User: The target is a C-type lysozyme inhibitor domain-containing protein from Betaproteobacteria: MKKTVLSLLAFALAACASVPEGMQKETPMNRVHYRCASGEQIEVRYFPLQGVAVLVREGRTLELQQQVSASGFWYSNGPTSLRGKGQQLTLEIGRMVPIQCEASDD

The starting binder is a nanobody: QVQLQESGGGLVQAGDSLRLSCAASGRSISKSALGWFRQAPGKEREFVAASGWTTYYADSVKGRFTISRNNAKNTVYLQMNSLKPEDTAVYYCVAVYPVAQLYATKEDDYEYWGQGTQVTVSS

In silico complex, binder last:
Amino acid sequence: MKKTVLSLLAFALAACASVPEGMQKETPMNRVHYRCASGEQIEVRYFPLQGVAVLVREGRTLELQQQVSASGFWYSNGPTSLRGKGQQLTLEIGRMVPIQCEASDD
Amino acid sequence: QVQLQESGGGLVQAGDSLRLSCAASGRSISKSALGWFRQAPGKEREFVAASGWTTYYADSVKGRFTISRNNAKNTVYLQMNSLKPEDTAVYYCVAVYPVAQLYATKEDDYEYWGQGTQVTVSS
């Protein structure tokens, strides 16, 4: 009673299962909700590893690049800036009066 | 709103190890950057270590000190190994919310400060 080697050959076709290419990388971020002096609420998504913040306001998103700051943080695309320290955020849009906001937390 | 309380300071000999703890209250630390500054006698306060998006250290302590945190206990730790007399200082726990920048190494980056704990390393 001897098995044939041919039964092992039948498995050769199944041994070539592919491995998934590329690993999915998580992009770490911190989502913060703010209440502004006007009563407006905005959301900012901070991506410090990428040097980016995304402002979510009035149903629109705007990507801002990190700038060098003496203290706290500063993100801007030129016309629009977010400046802050801790829970405080100043939103600057063009020549408009700056909008003062505070992290509403949770 | 946030209160920080350091513990674990004391007098040790050069080459010894010491572990500092900082218990936070008033806010969960899970979305905060926490860290340590120190001030030696007659010197300006200096950055030591922080746990934010990443963990990072002043060059003078790199390889000897390790910062860690336990979010469930709302506590941050500083493990100090191979202590030297020049590590003698008051150590301050610091915190800021939210985390909006990769590195926060300046005093003005931090909103909340503990009262400090004395570490003295004798030769």

Where do they meet?

Reply: Numbering each chain sequentially, the nanobody's CDR3 lies across the target's strand residues Val32, Tyr46, Phe73 and Tyr75, and reaches its Gln87 loop and helical Pro48 and Leu49. CDR1 and CDR2 add contacts. All structures and binding effects here, however plausible, are computed rather than measured.

User: The starting binder is our reference. Its Arg27, in CDR1, hydrogen-bonds to the target's Gln87. Does serine in its place favour binding?

Reply: It is predicted to disfavour binding. Serine makes no lasting contact, probably being too short, and the binder's Tyr112 bonds to Gln87 instead.

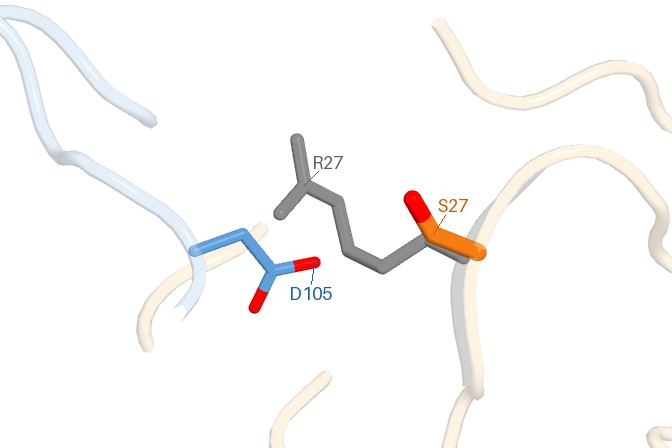
Serine in place of Arg27 near Asp105, with the old binder overlaid on the new pose (old side chain gray, new orange, target residues blue). Only one of the repeated predictions is pictured each time, with dashes for its possible hydrogen bonds; some don't hold up in repeat predictions, and the text doesn't count them.

User: Trp53 in CDR2 rests against the target's Pro28, Met29 and Pro48, and Leu102 in CDR3 against its Pro48 and Leu49. What is the net effect of methionine and proline in their respective places?

Reply: A predicted loss. Methionine trades Met29 for Leu49, while proline keeps only Pro48. Proline may cover this nonpolar patch poorly, but the trial cannot separate the mutations.

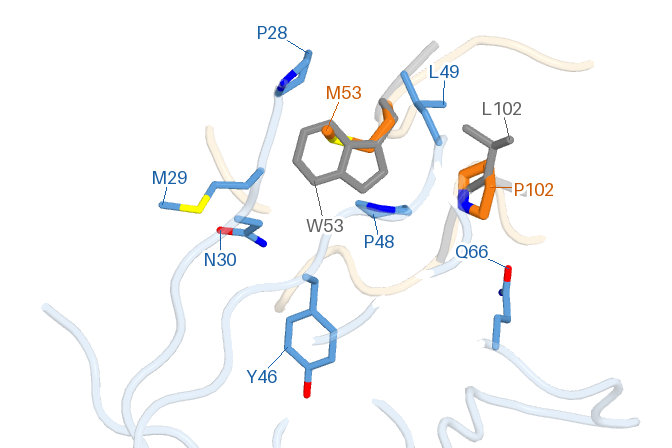
Methionine at 53 and proline at 102, with target residues including Pro28, Pro48 and Leu49.

User: Is tyrosine in place of Arg27, the partner of the target's Gln87, an improvement?

Reply: No, a predicted regression. Tyrosine finds no stable partner despite its size, and the binder's Tyr112 again takes over Gln87.

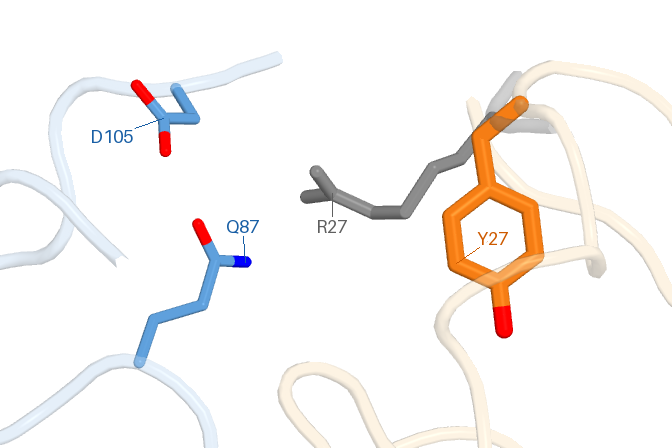
Tyrosine in place of Arg27, with the target's Gln87 and Asp105.

User: Val96 in CDR3 only grazes the target's Gly86. Comment on glutamine in its place.

Reply: The prediction is unfavourable. Glutamine also just grazes Gly86, but the binder's Pro98 shifts from Gly86 to the target's Gln87 and Ala103, and Arg27 loses its hydrogen bond. The larger, polar side chain may disturb the loop's base.

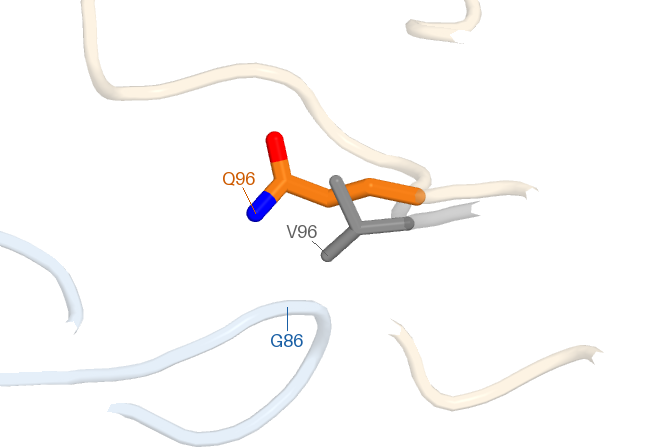
Glutamine in place of Val96, beside the target's Gly86.

User: What is the net effect of phenylalanine in place of Arg27, which bonds to the target's Gln87?

Reply: No net effect is predicted. Phenylalanine makes no lasting contact, while the binder's Pro98 gains one with Gln87. Losing arginine's bond therefore need not be costly.

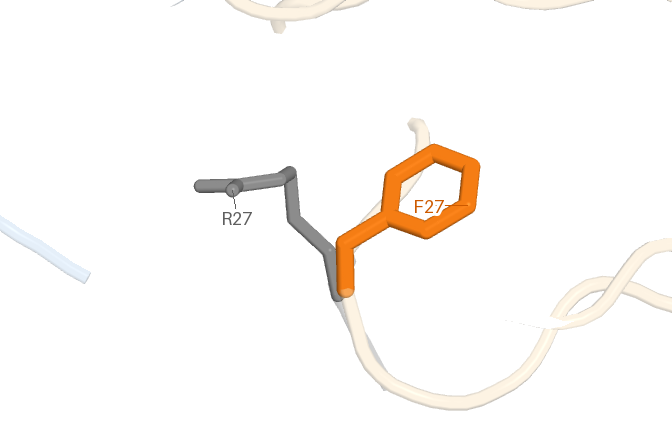
Phenylalanine in place of Arg27, with the old binder overlaid on the new pose and no target residue close enough to draw.

User: Does asparagine in place of that same arginine improve binding?

Reply: No, binding is predicted to weaken. Asparagine holds nothing, and the binder's Tyr112 bonds to the target's Gln87. The contacts do not clearly explain why only phenylalanine is tolerated.

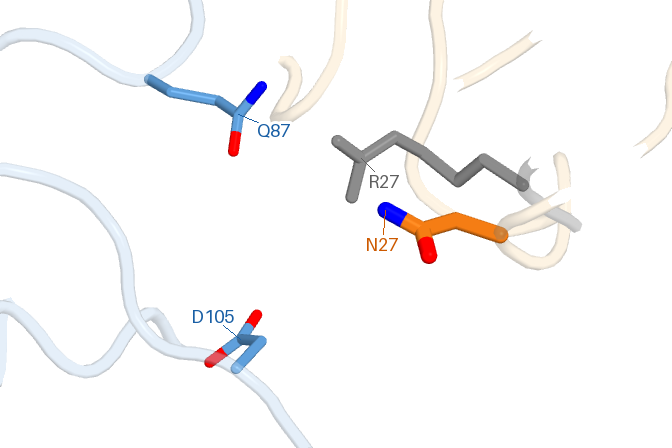
Asparagine in place of Arg27, with the target's Gln87 and Asp105.

User: Val99 in CDR3 hydrogen-bonds through its backbone to the target's Asn30. Does histidine in its place favour or disfavour binding?

Reply: Neither, by prediction. The bond survives, presumably because a backbone interaction asks little of the side chain.

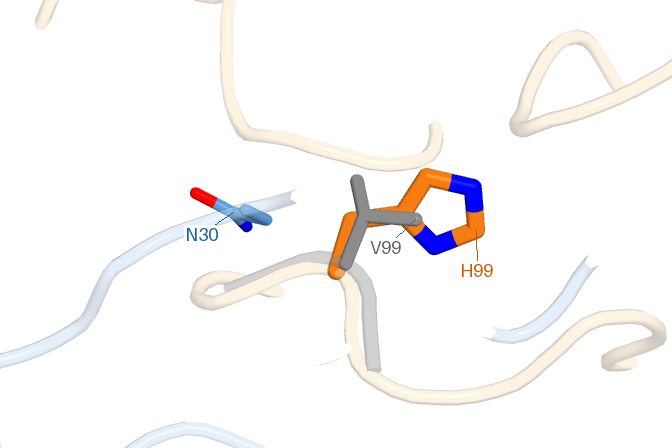
Histidine in place of Val99, beside the target's Asn30.

User: Glu111 in CDR3 brushes the target's Gly86 and Gln87. What is the net effect of aspartate in its place?

Reply: A predicted gain, making this the reference. Aspartate hydrogen-bonds to Gln87's backbone, perhaps because the shorter side chain positions its carboxylate better. The binder's Tyr112 also bonds to Gln87, while Arg27 lets go.

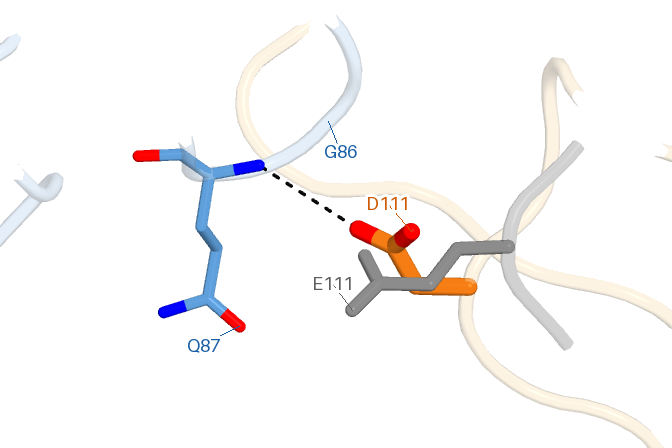
Aspartate in place of Glu111, with the target's Gly86 and Gln87.

User: Thr54 in CDR2 skims the target's Leu49, and Leu102 leans against it. Are aspartate in place of Thr54 and valine in place of Leu102 together an improvement?

Reply: No, a large predicted regression. Valine touches the target's Pro48 and Leu49, but Asp54 has no partner and the binder's Asp111 loses its new bond. A charge beside this nonpolar patch may be costly, though either mutation could be responsible.

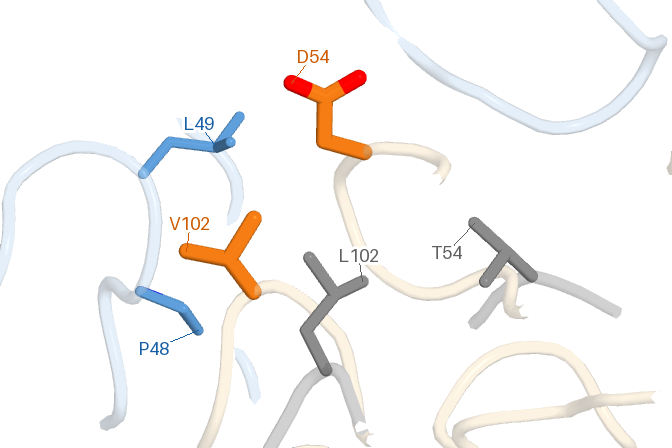
Valine at 102 and aspartate at 54, with the target's Pro48 and Leu49.

User: Trp53 now contacts the target's Met29, Asn30, Tyr46 and Pro48, and Val99 its Met29. Comment on methionine in place of Trp53 with glutamate in place of Val99.

Reply: The pair is predicted to favour binding, and both enter the reference. Methionine gives up Tyr46 but adds the target's Pro28 and Leu49, Glu99's backbone bonds to Asn30, and the binder's Lys31 engages the target's Asn30 and Arg31. Flexible methionine may suit this uneven surface, but neither mutation is tested alone.

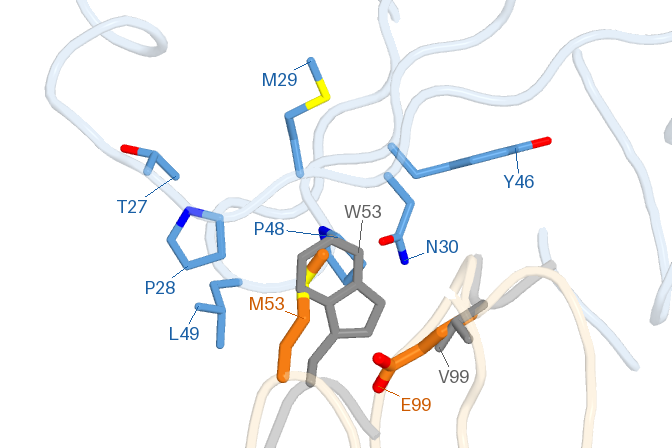
Methionine at 53 and glutamate at 99, with target residues including Pro28, Met29, Asn30 and Pro48.

User: Arg27 now forms a salt bridge with the target's Asp105. Tyr97 in CDR3 touches the target's Ala103 and hydrogen-bonds to its Gln87, Ser104 and Asp106. What is the net effect of serine in place of Arg27 with phenylalanine in place of Tyr97?

Reply: A large predicted loss. Serine merely brushes Asp106, and phenylalanine, lacking the hydroxyl, keeps only Gln87, including their backbone pairing. Together they probably release the target's acidic tail.

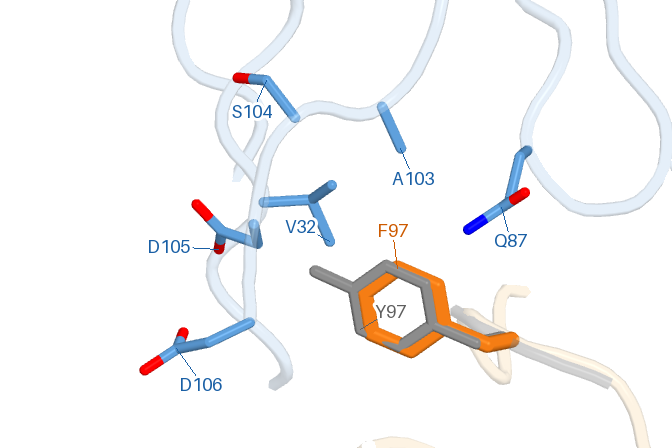
Phenylalanine in place of Tyr97, with target residues including Gln87, Ser104 and Asp106.

User: Gln101 in CDR3 lies against the target's Gly72 and Phe73. Is lysine in its place an improvement?

Reply: No, predicted binding is about the same. Lysine keeps those contacts and bonds to Gly72's backbone, but the binder's Tyr97 loses the target's Ser104. Either long polar side chain seems to fit.

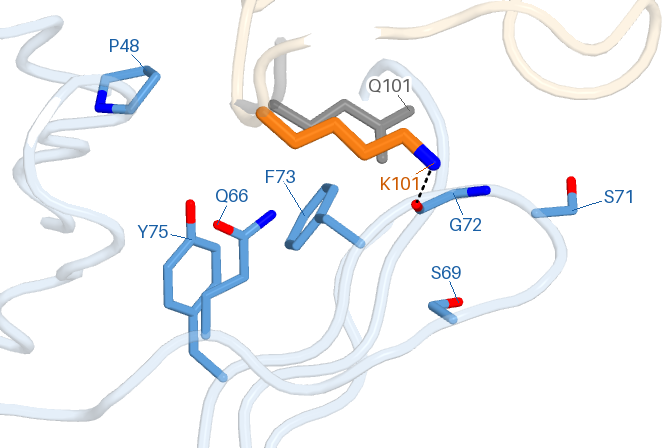
Lysine in place of Gln101, with target residues including Gly72 and Phe73.

User: Leu102 covers the target's Pro48 and Leu49, and Asp108 in CDR3 grazes its Lys85. Comment on isoleucine in place of Leu102 with tyrosine in place of Asp108.

Reply: They are predicted to disfavour binding. Tyrosine adds contacts with the target's Ala70, Ser71 and Lys85, while isoleucine loses Pro48. Poorer packing or the loss of an acid near Lys85 could outweigh the additions.

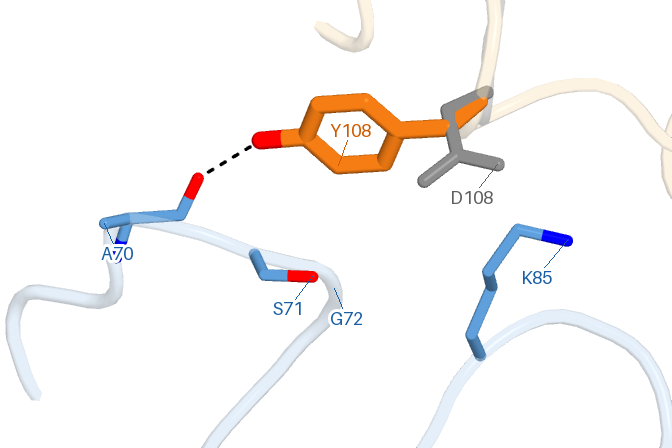
Tyrosine in place of Asp108, with the target's Ala70, Ser71, Gly72 and Lys85.

User: Ala100 in CDR3 nestles against the target's Tyr46 and Phe73, its backbone bonded to Tyr75. What is the net effect of isoleucine in its place?

Reply: A large predicted loss. Isoleucine touches both rings, but the Tyr75 bond and several contacts elsewhere disappear. Its bulk probably keeps the loop from seating.

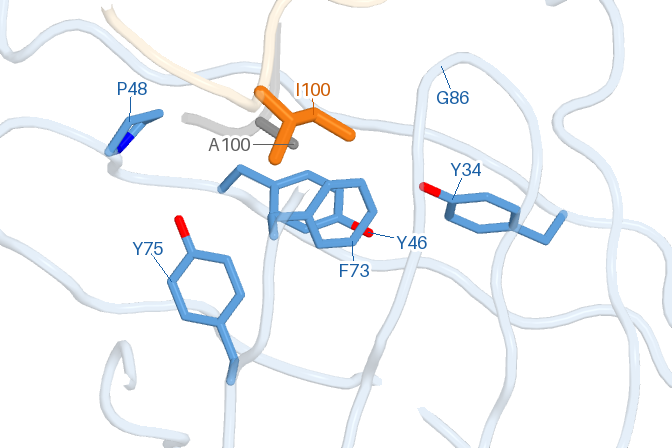
Isoleucine in place of Ala100, with target residues including Tyr46, Phe73 and Tyr75.

User: Lys31 in CDR1 touches the target's Asn30, bonds to its Arg31 backbone and forms a salt bridge with its Asp106. Is tryptophan in its place an improvement?

Reply: No, a large predicted regression. Tryptophan only skims the target's Met29 and Asn30. The neutral ring cannot replace the salt bridge, a likely cause.

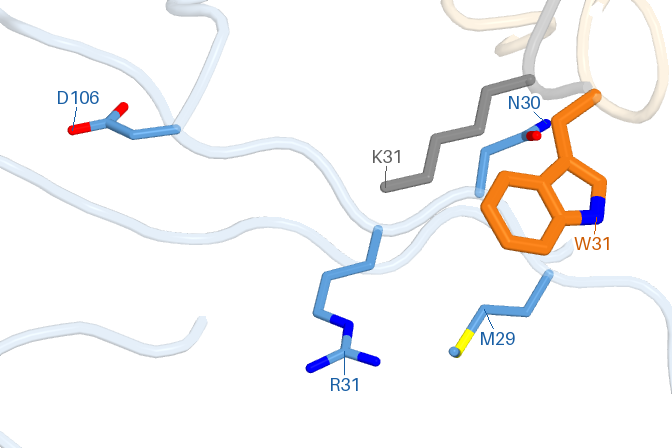
Tryptophan in place of Lys31, with the target's Met29, Asn30, Arg31 and Asp106.

User: Arg27 pairs with the target's Asp105, and Asp109 in CDR3 brushes its Gly72. Comment on tryptophan in place of Arg27 with serine in place of Asp109.

Reply: They are predicted to disfavour binding strongly. The variant cannot be placed reliably on the target, so its contacts are unknown and neither mutation can be singled out.

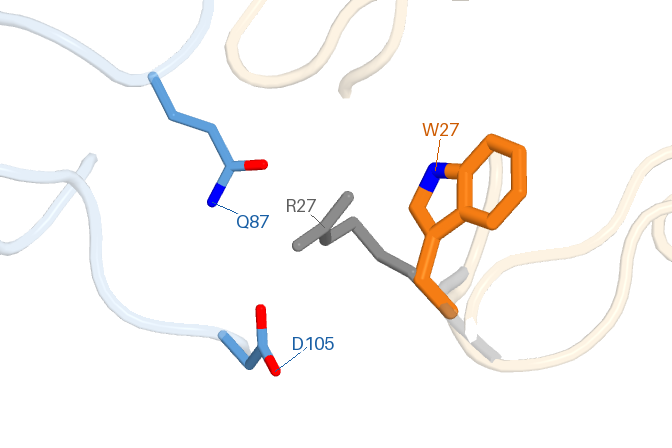
Tryptophan in place of Arg27, overlaid on the earlier design's pose, with the target's Gln87 and Asp105.

User: What is the net effect of glutamine in place of Ala100, which sits against the target's Tyr46 and Phe73 and bonds to its Tyr75?

Reply: A large predicted loss, although glutamine keeps those contacts and adds bonds to the target's Tyr34 and Gly86 backbone. As with isoleucine, size is the likely problem.

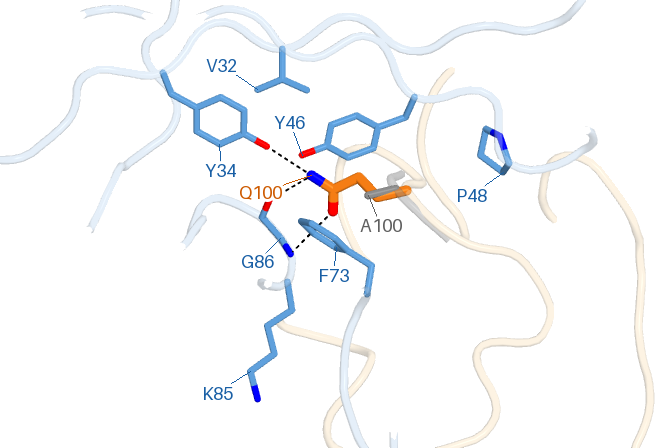
Glutamine in place of Ala100, with target residues including Tyr34, Tyr46, Phe73 and Gly86.

User: Ala104 in CDR3 has no lasting contact with the target. Is leucine in its place an improvement?

Reply: Yes, a predicted improvement, and it joins the reference. Leucine has no target partner either, but the binder's Gln101 now bonds to the backbone of the target's Gly72 and Phe73. Leucine may act indirectly by steadying the loop.

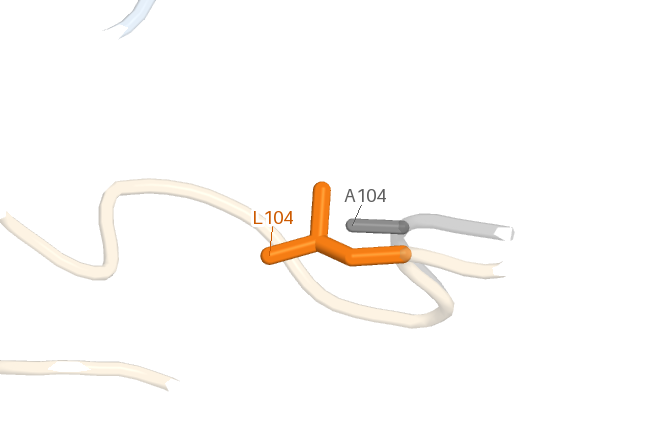
Leucine in place of Ala104, with no target residue close enough to draw.

User: Asp111 now only brushes the target's Gly86 and Gln87. Does asparagine in its place favour or disfavour binding?

Reply: Neither, by prediction, so aspartate stays. Asparagine makes the same light contacts, suggesting that the charge matters little here.

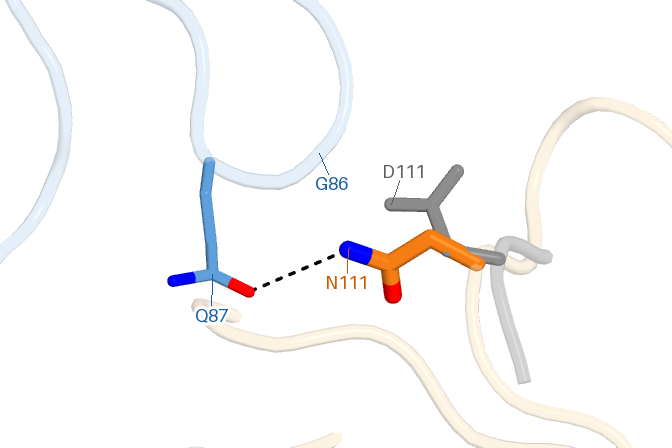
Asparagine in place of Asp111, with the target's Gly86 and Gln87.

User: Which design is best overall, and what does this target want?

Reply: The best carries Met53, Glu99, Leu104 and Asp111, and is predicted to bind far better than the start, with a confidently modelled interface: QVQLQESGGGLVQAGDSLRLSCAASGRSISKSALGWFRQAPGKEREFVAASGMTTYYADSVKGRFTISRNNAKNTVYLQMNSLKPEDTAVYYCVAVYPEAQLYLTKEDDYDYWGQGTQVTVSS

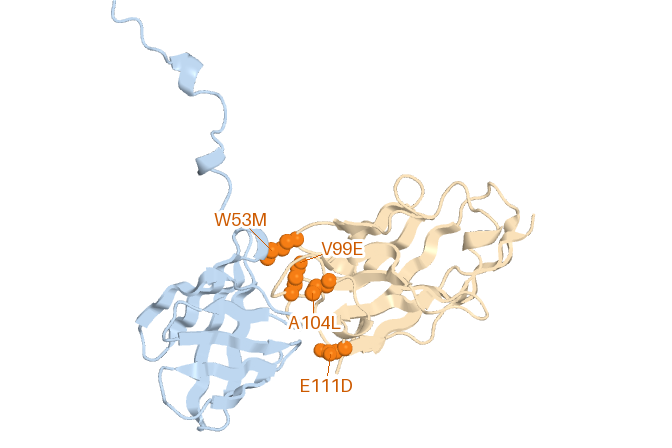
The final complex, with the target pale blue, the binder pale orange and the changed side chains as orange spheres.

The predictions favour a small residue, alanine, at binder position 100, against the target's Tyr46 and Phe73. Around it, they favour long polar Gln101 by the target's Gly72 and Phe73, and nonpolar Met53 and Leu102 over its Pro48 and Leu49, though 53 and 102 change only alongside other mutations. The target's acidic Asp105 and Asp106 appear to want the binder's positive Arg27 and Lys31 and the hydroxyl of Tyr97, whose backbone also pairs with the target's Gln87.

Position 99 bonds through its backbone and tolerates varied side chains, while 111 suits a short polar one and 104 suits leucine. The predictions argue against bulk at 100, glutamine at 96 and removing the partners of the acidic tail, and extra contacts alone do not ensure a gain.